Researcher: The target is the osmotically-inducible protein OsmY from Paraburkholderia: MPTDASAQSQSIAASPARNRPDSELVRDVRRALARTPNLHSTAIHVQARRGVVTLTGWVPQRAQVQRAGSVARSVRGVRQVINHLNVRTRGASGH

The starting antibody Fv, numbered sequentially along each chain, is: VH: EVQLVESGGGLVQPGGSLRLSCAASGFTFSSYDMNWVRQAPGKGLEWVSWIANKERRTYYADSVKGRFTISRDNAKNSLSLQMNSLRDEDTAVYYCAREVDSSKTLYMDVWGQGTTVTVSS VL: DIQMTQSPSSVSASVGDRVTITCRASQGIINFLAWYQQKPGKAPKFLIYAASKLHSGVPSRFSGSGSGTDFTLTISSLQPEDFATYYCLQLFSSDDTFGGGTKVEIK

Here is the predicted structure of the unmutated complex.
Amino acid sequence: MPTDASAQSQSIAASPARNRPDSELVRDVRRALARTPNLHSTAIHVQARRGVVTLTGWVPQRAQVQRAGSVARSVRGVRQVINHLNVRTRGASGH
Amino acid sequence: EVQLVESGGGLVQPGGSLRLSCAASGFTFSSYDMNWVRQAPGKGLEWVSWIANKERRTYYADSVKGRFTISRDNAKNSLSLQMNSLRDEDTAVYYCAREVDSSKTLYMDVWGQGTTVTVSS
Amino acid sequence: DIQMTQSPSSVSASVGDRVTITCRASQGIINFLAWYQQKPGKAPKFLIYAASKLHSGVPSRFSGSGSGTDFTLTISSLQPEDFATYYCLQLFSSDDTFGGGTKVEIK
């Protein structure tokens, strides 16, 4: 099966957002991540290539990896998310 | 068998136009983004253009912007490159290549055999 | 735009030799790097993705390593069919960029 199922975002496809510059996508994804409750976004790096967003860096919990991916995918003009986030727990750095 | 076959190359004068085609078979063409990549005689590979699988989103190398137009017809399993205002430096073998976009990485896995474009007086 | 500097431009080697080819990116590209093999008159053949993952059917004598800016393709024991030109490709930015190529020739 191909991994690109592209049909799910069709409700906003009428807008010119489909051809957004990658820099605008990065800015909007970063903003969306920062506004998301229960998501530690300060260690997340965002890159875009032709509407494909890559997330790198780390979050403190496994649930936040998937949450960050879903938030990024929801941004207008994002075609796909490549999620390279790692989980880093505070236990390694605490007392 | 997954295949890509380019056609439409030939000899053309500077300032002329040429349209390349790429016929796809053995896979669901409409599910894959597509590229054109070229190689001048004795030189390395150069990415030329890209088109999204089902969208009209496109990207071009700076050297061809405004002169080349990539398009696709998913009903006919075909990719095209319209080349206008051709220059000597556009002389190359032109390949079409399938792009895979997985949740972890990106790559071009299947290439055609190429079609030759020669721009000369 | 991201420049890929590939070295050496050519290498003469014998069957059985270990061959190492490098690519350096002008900025970090994480692991968004692929390697291709090309023989004269033929299309490029896909070898490695994500800097280090072998494509299905590629012999285990090929390996890739690196991340960020510095990447290496290694052929541990060169075979007669490995005489070819090798290219790296970055797919991190929207302007995909190939390295200049490394021609591996019989000594």

Modeller: Every structure and binding outcome discussed here is a computational prediction rather than a measurement.

Researcher: The first design changes F to E at VL position 92, in CDR-L3, where the ring rests against target Q47. Is that affinity-enhancing, affinity-reducing or affinity-neutral?

Modeller: Strongly affinity-reducing in the prediction, with no reliable binding pose. A charged carboxylate probably cannot replace the ring's packing. The starting sequence remains the working design.

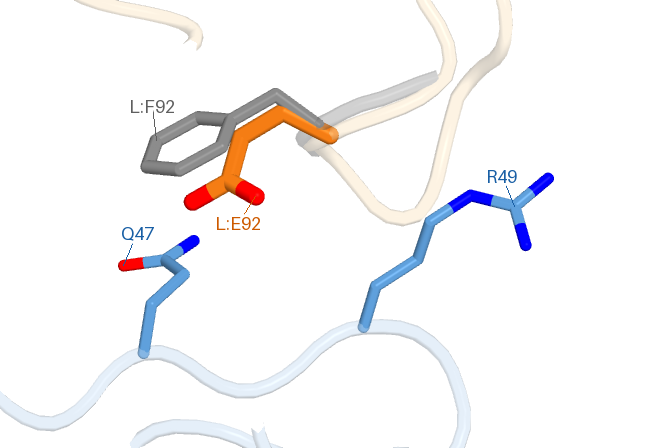
VL F to E at position 92, overlaid on the earlier pose near target Q47 and R49, with the old side chain gray, the new orange and target residues blue. Only one of the repeated predictions is pictured each time, with dashes for its possible hydrogen bonds; the text goes by what most predictions agree on, which may be fewer bonds.

Researcher: Next come E to G at VH position 55 and S to T at VL position 94. The glutamate forms a salt bridge with target R79, and the serine hydrogen-bonds to target D22 and R50. Does the pair strengthen binding?

Modeller: Yes, predicted binding strengthens, and this becomes the working design. VH G55 has no stable contact. VL T94 keeps the bond to target D22 and its own backbone bond to target R50, but loses the bond to that arginine's backbone. These contacts don't explain the gain, and neither mutation can be credited alone.

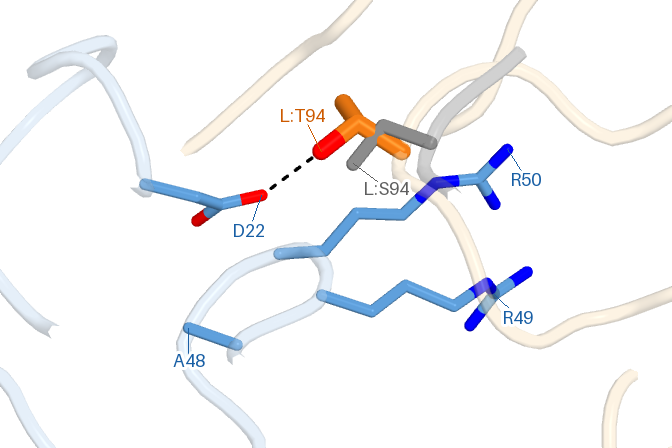
VL S to T at position 94, with target D22, A48, R49 and R50.

Researcher: Does A to K at VH position 52, with D to N at VL position 96, damage the interface? The alanine grazes target R79, while the aspartate forms salt bridges with target R49 and R50.

Modeller: Yes, modelled binding suffers badly, and no credible pose emerges. Removing the charge that pairs with two arginines is a plausible cause, though a lysine near target R79 could add repulsion.

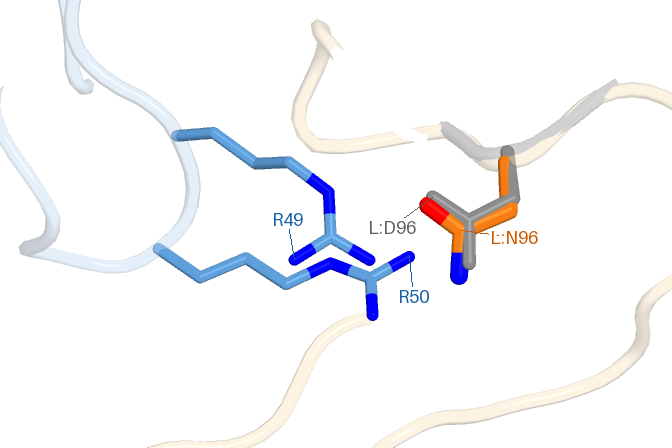
VL D to N at position 96, overlaid on the earlier pose beside target R49 and R50.

Researcher: Would T to W at VH position 105, which brushes target I82, and D to W at that same VL position 96 compromise the hold?

Modeller: Yes, severely, according to the prediction. The complex has no dependable pose. Tryptophan cannot make the aspartate's salt bridges, and either large ring might crowd the interface.

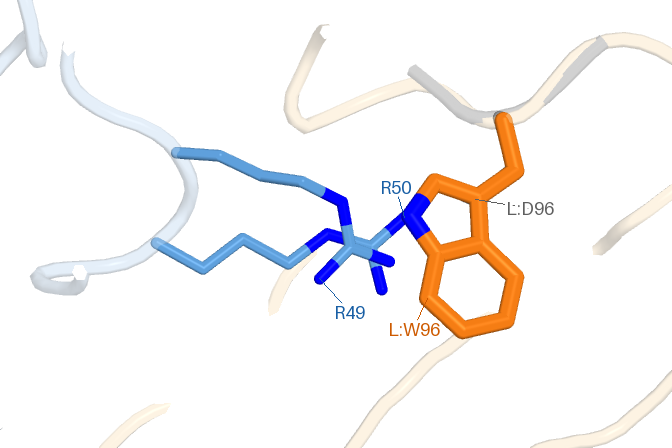
VL D to W at position 96, overlaid on the earlier pose beside target R49 and R50.

Researcher: Take D to W at VH position 33 and R to A at VH position 56. The aspartate pairs with target R79, and the arginine just reaches target R18. Is affinity enhanced over the working design?

Modeller: No, predicted affinity is diminished. VH W33 lies against target V52, and VH A56 still grazes target R18. The pose shifts, costing the VH N35 bond to target R50 and the VH W50 packing against target R79. Losing the salt bridge while adding bulk may be responsible.

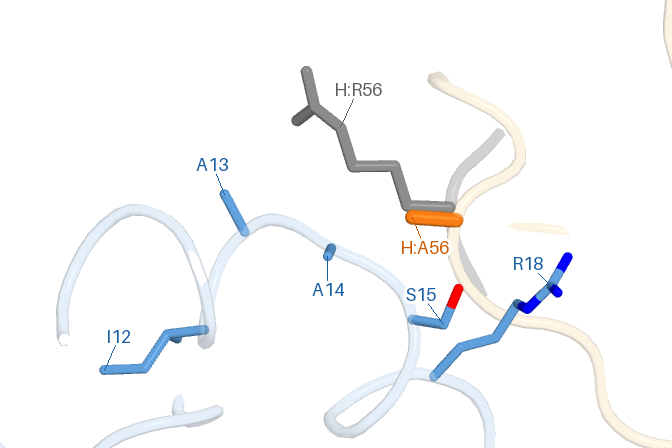
VH R to A at position 56, with target I12, A13, A14, S15 and R18.

Researcher: How would you categorise R to M at VH position 56 with R to Q at VH position 57? Both arginines lightly touch target R18, and the second also skims several others, including target N19 and R50.

Modeller: Affinity-reducing, as modelled. VH M56 packs against target R18 and VH Q57 against target N19 and R79, but VH N53 loses its hydrogen bond to target R79. The contacts don't single out a cause.

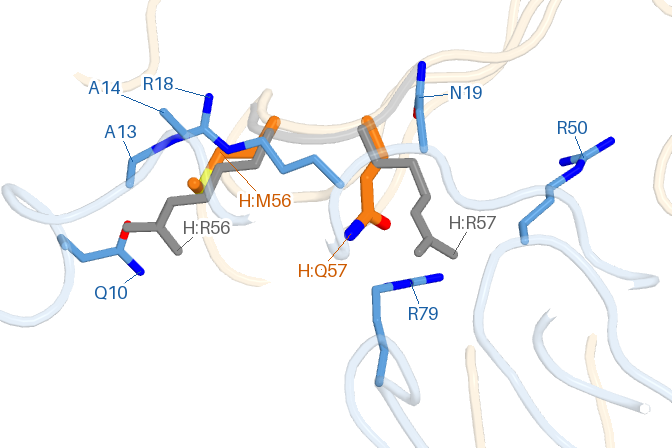
VH R to M at position 56 and R to Q at position 57, near target R18, N19, R50 and R79.

Researcher: Does R to L at VH position 56, with T to W at VL position 94, strengthen binding? The arginine brushes target R18, and the threonine hydrogen-bonds to target D22 and R50.

Modeller: No, computed binding gets much weaker, with no trustworthy pose. My inference is that tryptophan fits poorly where a small hydroxyl side chain meets target D22, although its effect isn't isolated.

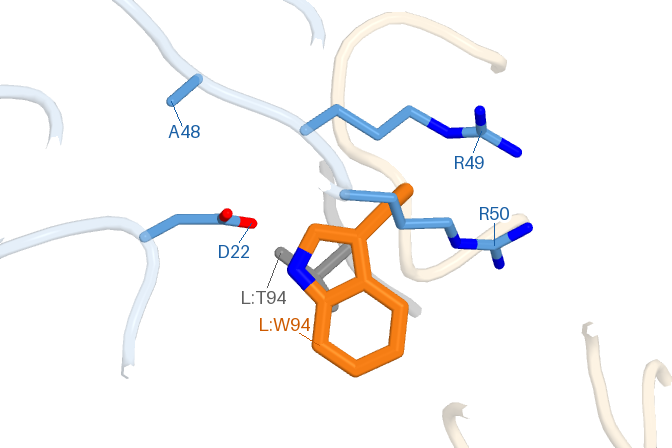
VL T to W at position 94, overlaid on the earlier pose near target D22, R49 and R50.

Researcher: Can you tell me whether R to L at VH position 57 and F to V at VL position 92 damage the interface? The arginine makes only glancing contacts, and the phenylalanine leans on target Q47.

Modeller: Yes, binding is expected to suffer. VH L57 packs against target R79, which loses its bond to VH N53. VL V92 still meets target Q47, but may cover it less well. Either mutation could be responsible.

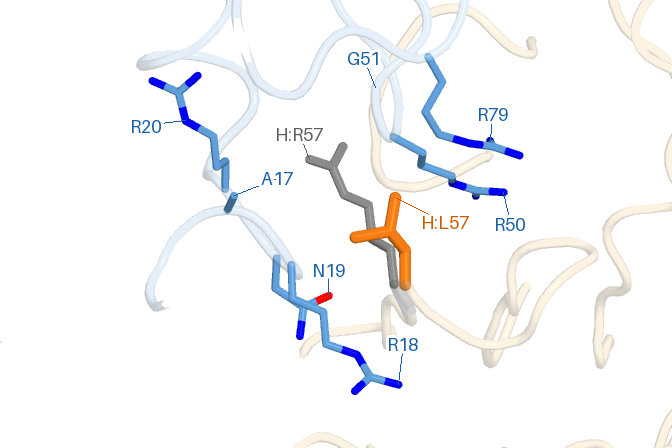
VH R to L at position 57, near target R18, N19, R50 and R79.

Researcher: Would F to T at VL position 32 and S to W at VL position 93 compromise the hold? The ring covers target T54 and I82, and the serine's backbone bonds to target R49.

Modeller: Yes, the predicted hold loosens. VL T32 has no lasting contact, and VL W93 packs against target Q47 without that backbone bond. VL F92 picks up target T54, but bonds from VH N35 to target R50 and VH Y59 to the target R20 backbone disappear. The new packing probably cannot repay those losses.

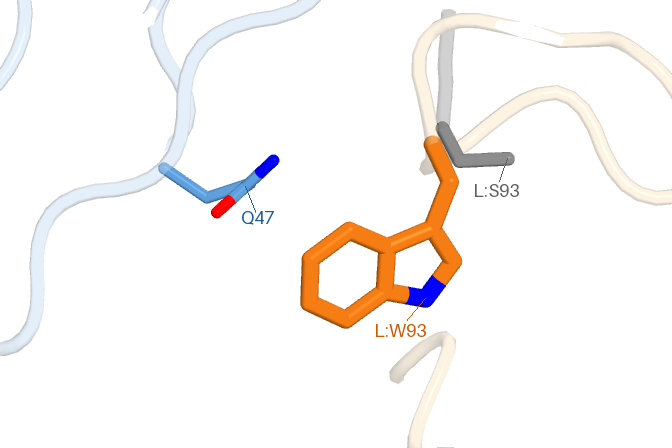
VL S to W at position 93 beside target Q47, with the old binder overlaid on the new pose.

Researcher: What about D to E alone at VL position 96, the partner of target R49 and R50? Does that enhance affinity?

Modeller: No, modelled affinity is greatly diminished, and no convincing pose is found. Since the charge is unchanged, this suggests that the site is sensitive to geometry, with even one extra methylene misplacing the carboxylate.

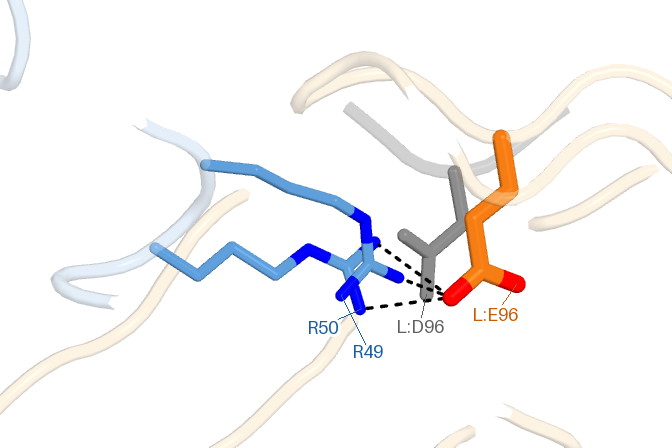
VL D to E at position 96, with target R49 and R50.

Researcher: Categorise L to F at VH position 106, in CDR-H3, where leucine sits against target R49.

Modeller: Affinity-enhancing in the prediction, so it joins the working design. VH F106 reaches target V52 and I82 as well as R49. The pose shifts, and hydrogen bonds from VH N53 to target R79 and VH K104 to target H84 are lost. Broader hydrophobic packing across the target's strands likely outweighs them.

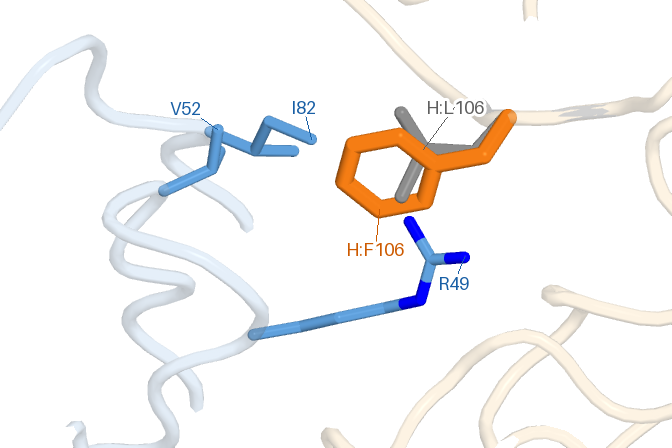
VH L to F at position 106 near target R49, V52 and I82, with the old binder overlaid on the new pose.

Researcher: Does K to Q at VH position 54 strengthen binding? This CDR-H2 lysine skims target D4 and S6.

Modeller: No, predicted binding stays about the same, and the lysine is retained. The pose shifts, VH Q54 grazes target P2, and VH R57 gains packing against target N19. Such light contacts with the target's N-terminal end probably contribute little.

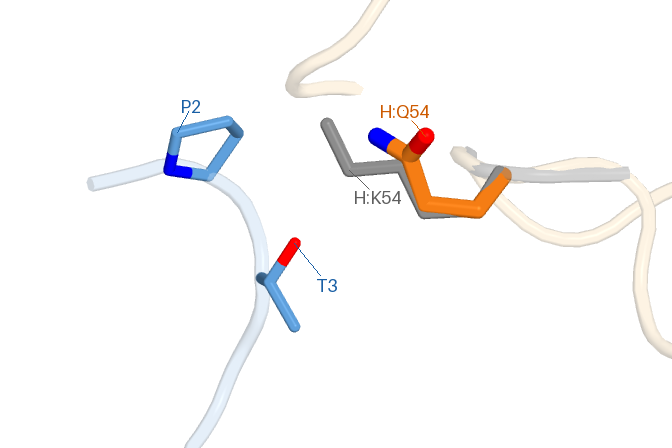
VH K to Q at position 54 near target P2 and T3, with the old binder overlaid on the new pose.

Researcher: Does replacing that same lysine differently, K to R at VH position 54, damage the interface?

Modeller: No, binding is expected to hold level, so the working design stands. VH R54 finds no steady partner, and VH R57 again meets target N19. VH position 54 appears peripheral.

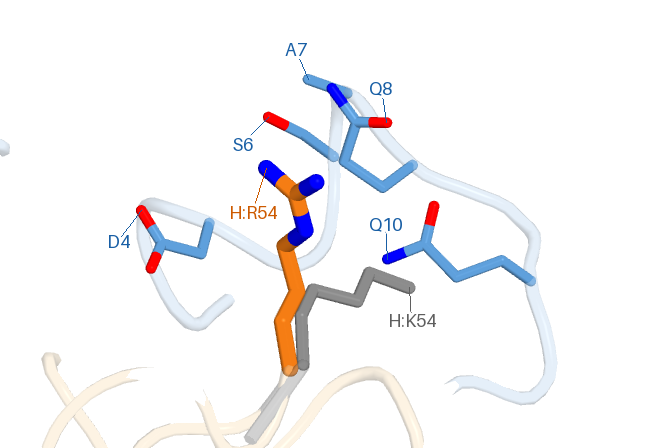
VH K to R at position 54, with target D4, S6, A7, Q8 and Q10.

Researcher: Suppose K to R at VH position 54 accompanies F to L at VH position 106, whose ring spans target R49, V52 and I82. Would that compromise the hold?

Modeller: Yes, the modelled hold weakens. VH L106 packs only against target R49, the pose shifts, and bonds from VH R57 to target G77 and VH Y59 to target D22 go. Because the arginine mutation alone is neutral, losing the ring is the likely cause.

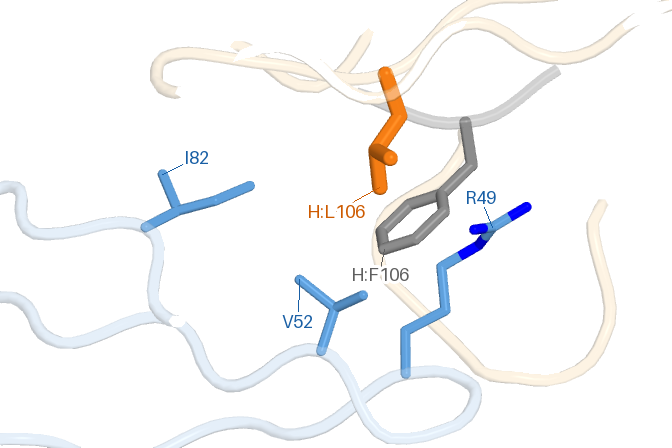
VH F to L at position 106, with target R49, V52 and I82.

Researcher: Consider D to L at VH position 101 and S to T at VH position 102. Both old residues brush target Q80, and the aspartate also grazes target M1, V52 and R79. Is affinity enhanced?

Modeller: Yes, predicted affinity is enhanced, and both enter the working design. VH L101 packs against target V52 and Q80, and the VH T102 backbone bonds to that glutamine. Target H84 regains its bond to VH K104 and meets VL F32, though VH Y59 loses its bond to target D22. The pair probably seats CDR-H3 more snugly on the strands.

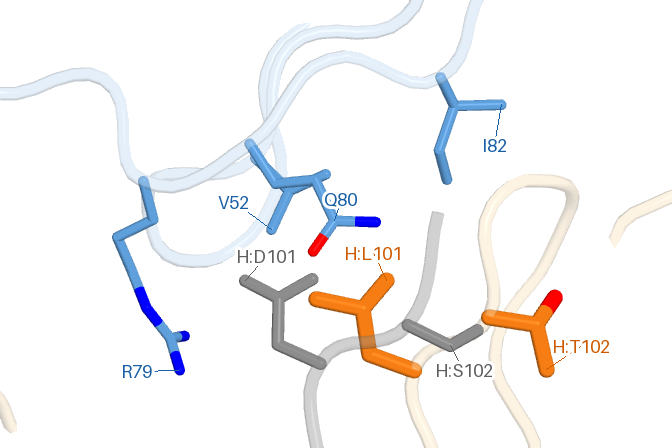
VH D to L at position 101 and S to T at position 102, with target V52, R79, Q80 and I82.

Researcher: VH R57 now bonds to the backbones of target R18 and G77, and rests on target R50 near the like-charged R79. The VH K104 backbone bonds to target H84. How would you categorise R to E at position 57 with K to T at position 104?

Modeller: Affinity-neutral, as computed, and neither is kept. VH E57 packs against target R18, while VH T104 only grazes target I82 and H84. VL F32 loses that histidine, but VL T94 gains contacts with target D22 and R50. Gains and losses may cancel.

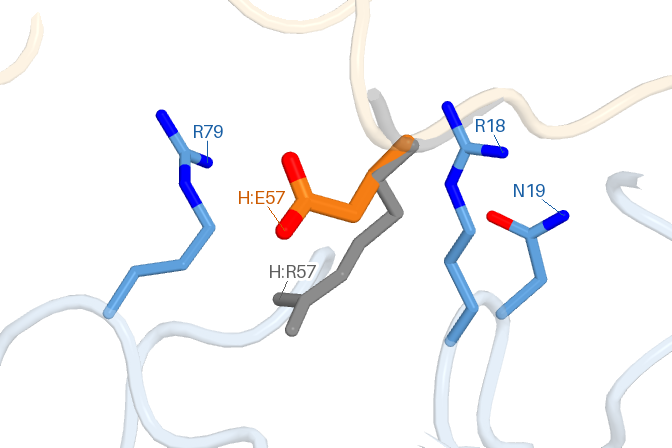
VH R to E at position 57 near target R18, N19 and R79, with the old binder overlaid on the new pose.

Researcher: Starting from those same arginine contacts, does R to K alone at VH position 57 strengthen binding?

Modeller: No, modelled binding is about the same, so arginine stays. VH K57 packs against target N19 and R50 and bonds to the target R20 backbone, apparently trading one set of contacts for a comparable one.

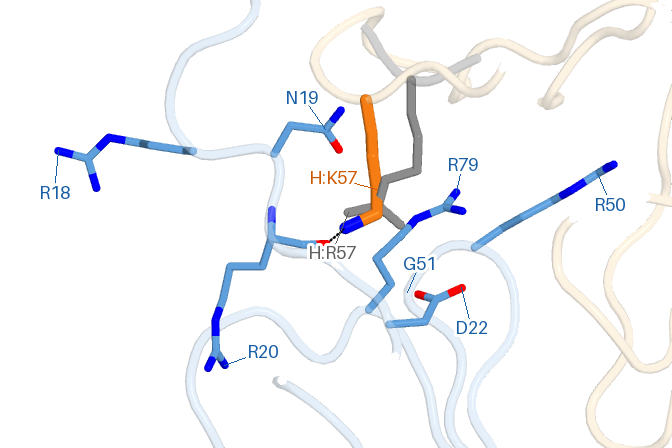
VH R to K at position 57, near target R18, N19, R20 and R50.

Researcher: Do S to G at VH position 103 and I to L at VL position 30 damage the interface? The serine skims target Q80 through N83, and the isoleucine rests on target T56.

Modeller: No, predicted binding holds about level, and neither is adopted. VH G103 still brushes target Q80 through I82, and VL L30 keeps target T56, although VH K104 loses its bond to target H84. The largely preserved packing may explain the tolerance.

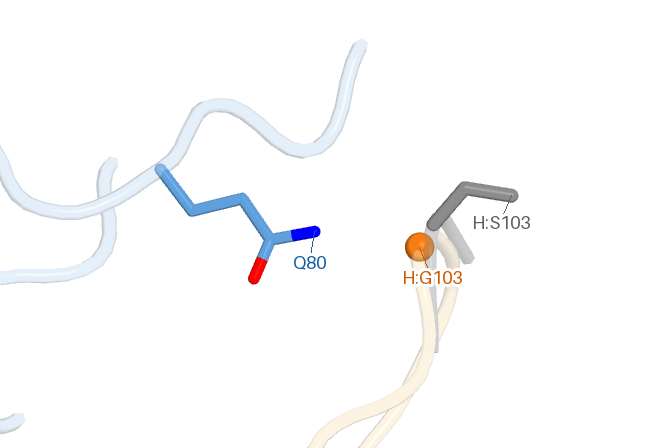
VH S to G at position 103, with target Q80.

Researcher: Which design is best overall?

Modeller: The working design, which is predicted to bind far better than the start. In VH it carries E to G at position 55, D to L at 101, S to T at 102 and L to F at 106, and in VL, S to T at 94. Its sequence is: VH: EVQLVESGGGLVQPGGSLRLSCAASGFTFSSYDMNWVRQAPGKGLEWVSWIANKGRRTYYADSVKGRFTISRDNAKNSLSLQMNSLRDEDTAVYYCAREVLTSKTFYMDVWGQGTTVTVSS VL: DIQMTQSPSSVSASVGDRVTITCRASQGIINFLAWYQQKPGKAPKFLIYAASKLHSGVPSRFSGSGSGTDFTLTISSLQPEDFATYYCLQLFSTDDTFGGGTKVEIK

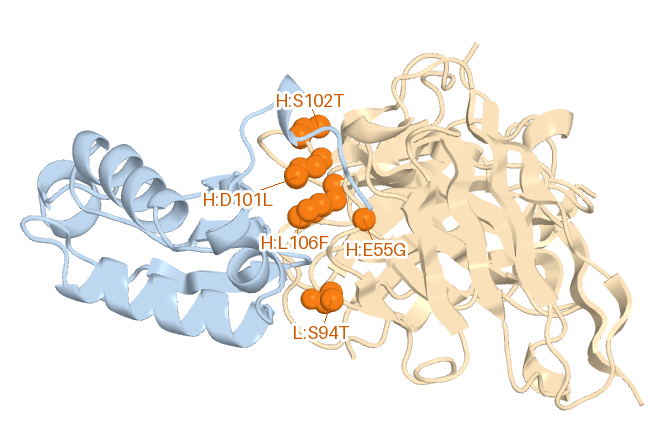
The whole final complex, with the target pale blue, the binder pale orange and side chains that differ from the start as orange spheres.

Researcher: What does this target want from a binder?

Modeller: The predictions favor acidic partners for its arginines: VL D96 and VH E99 for target R49 and R50, and VH D33 for target R79. Aromatic VH W47, W50 and Y59 surround target R50, while a small hydroxyl side chain at VL position 94 meets target D22. Along the strands, they favor hydrophobic cover from VH F106, VH L101 with its neighbour T102, and VL F32 and F92. VH position 54 is tolerant, and VH position 57 accepts lysine.

They argue against replacing VL D96, even with glutamate, or putting an acid at VL position 92. Less certainly, because those mutations come in pairs, they also disfavor losing the ring at VL position 32, or placing tryptophan at VH position 33 or VL positions 93 and 94.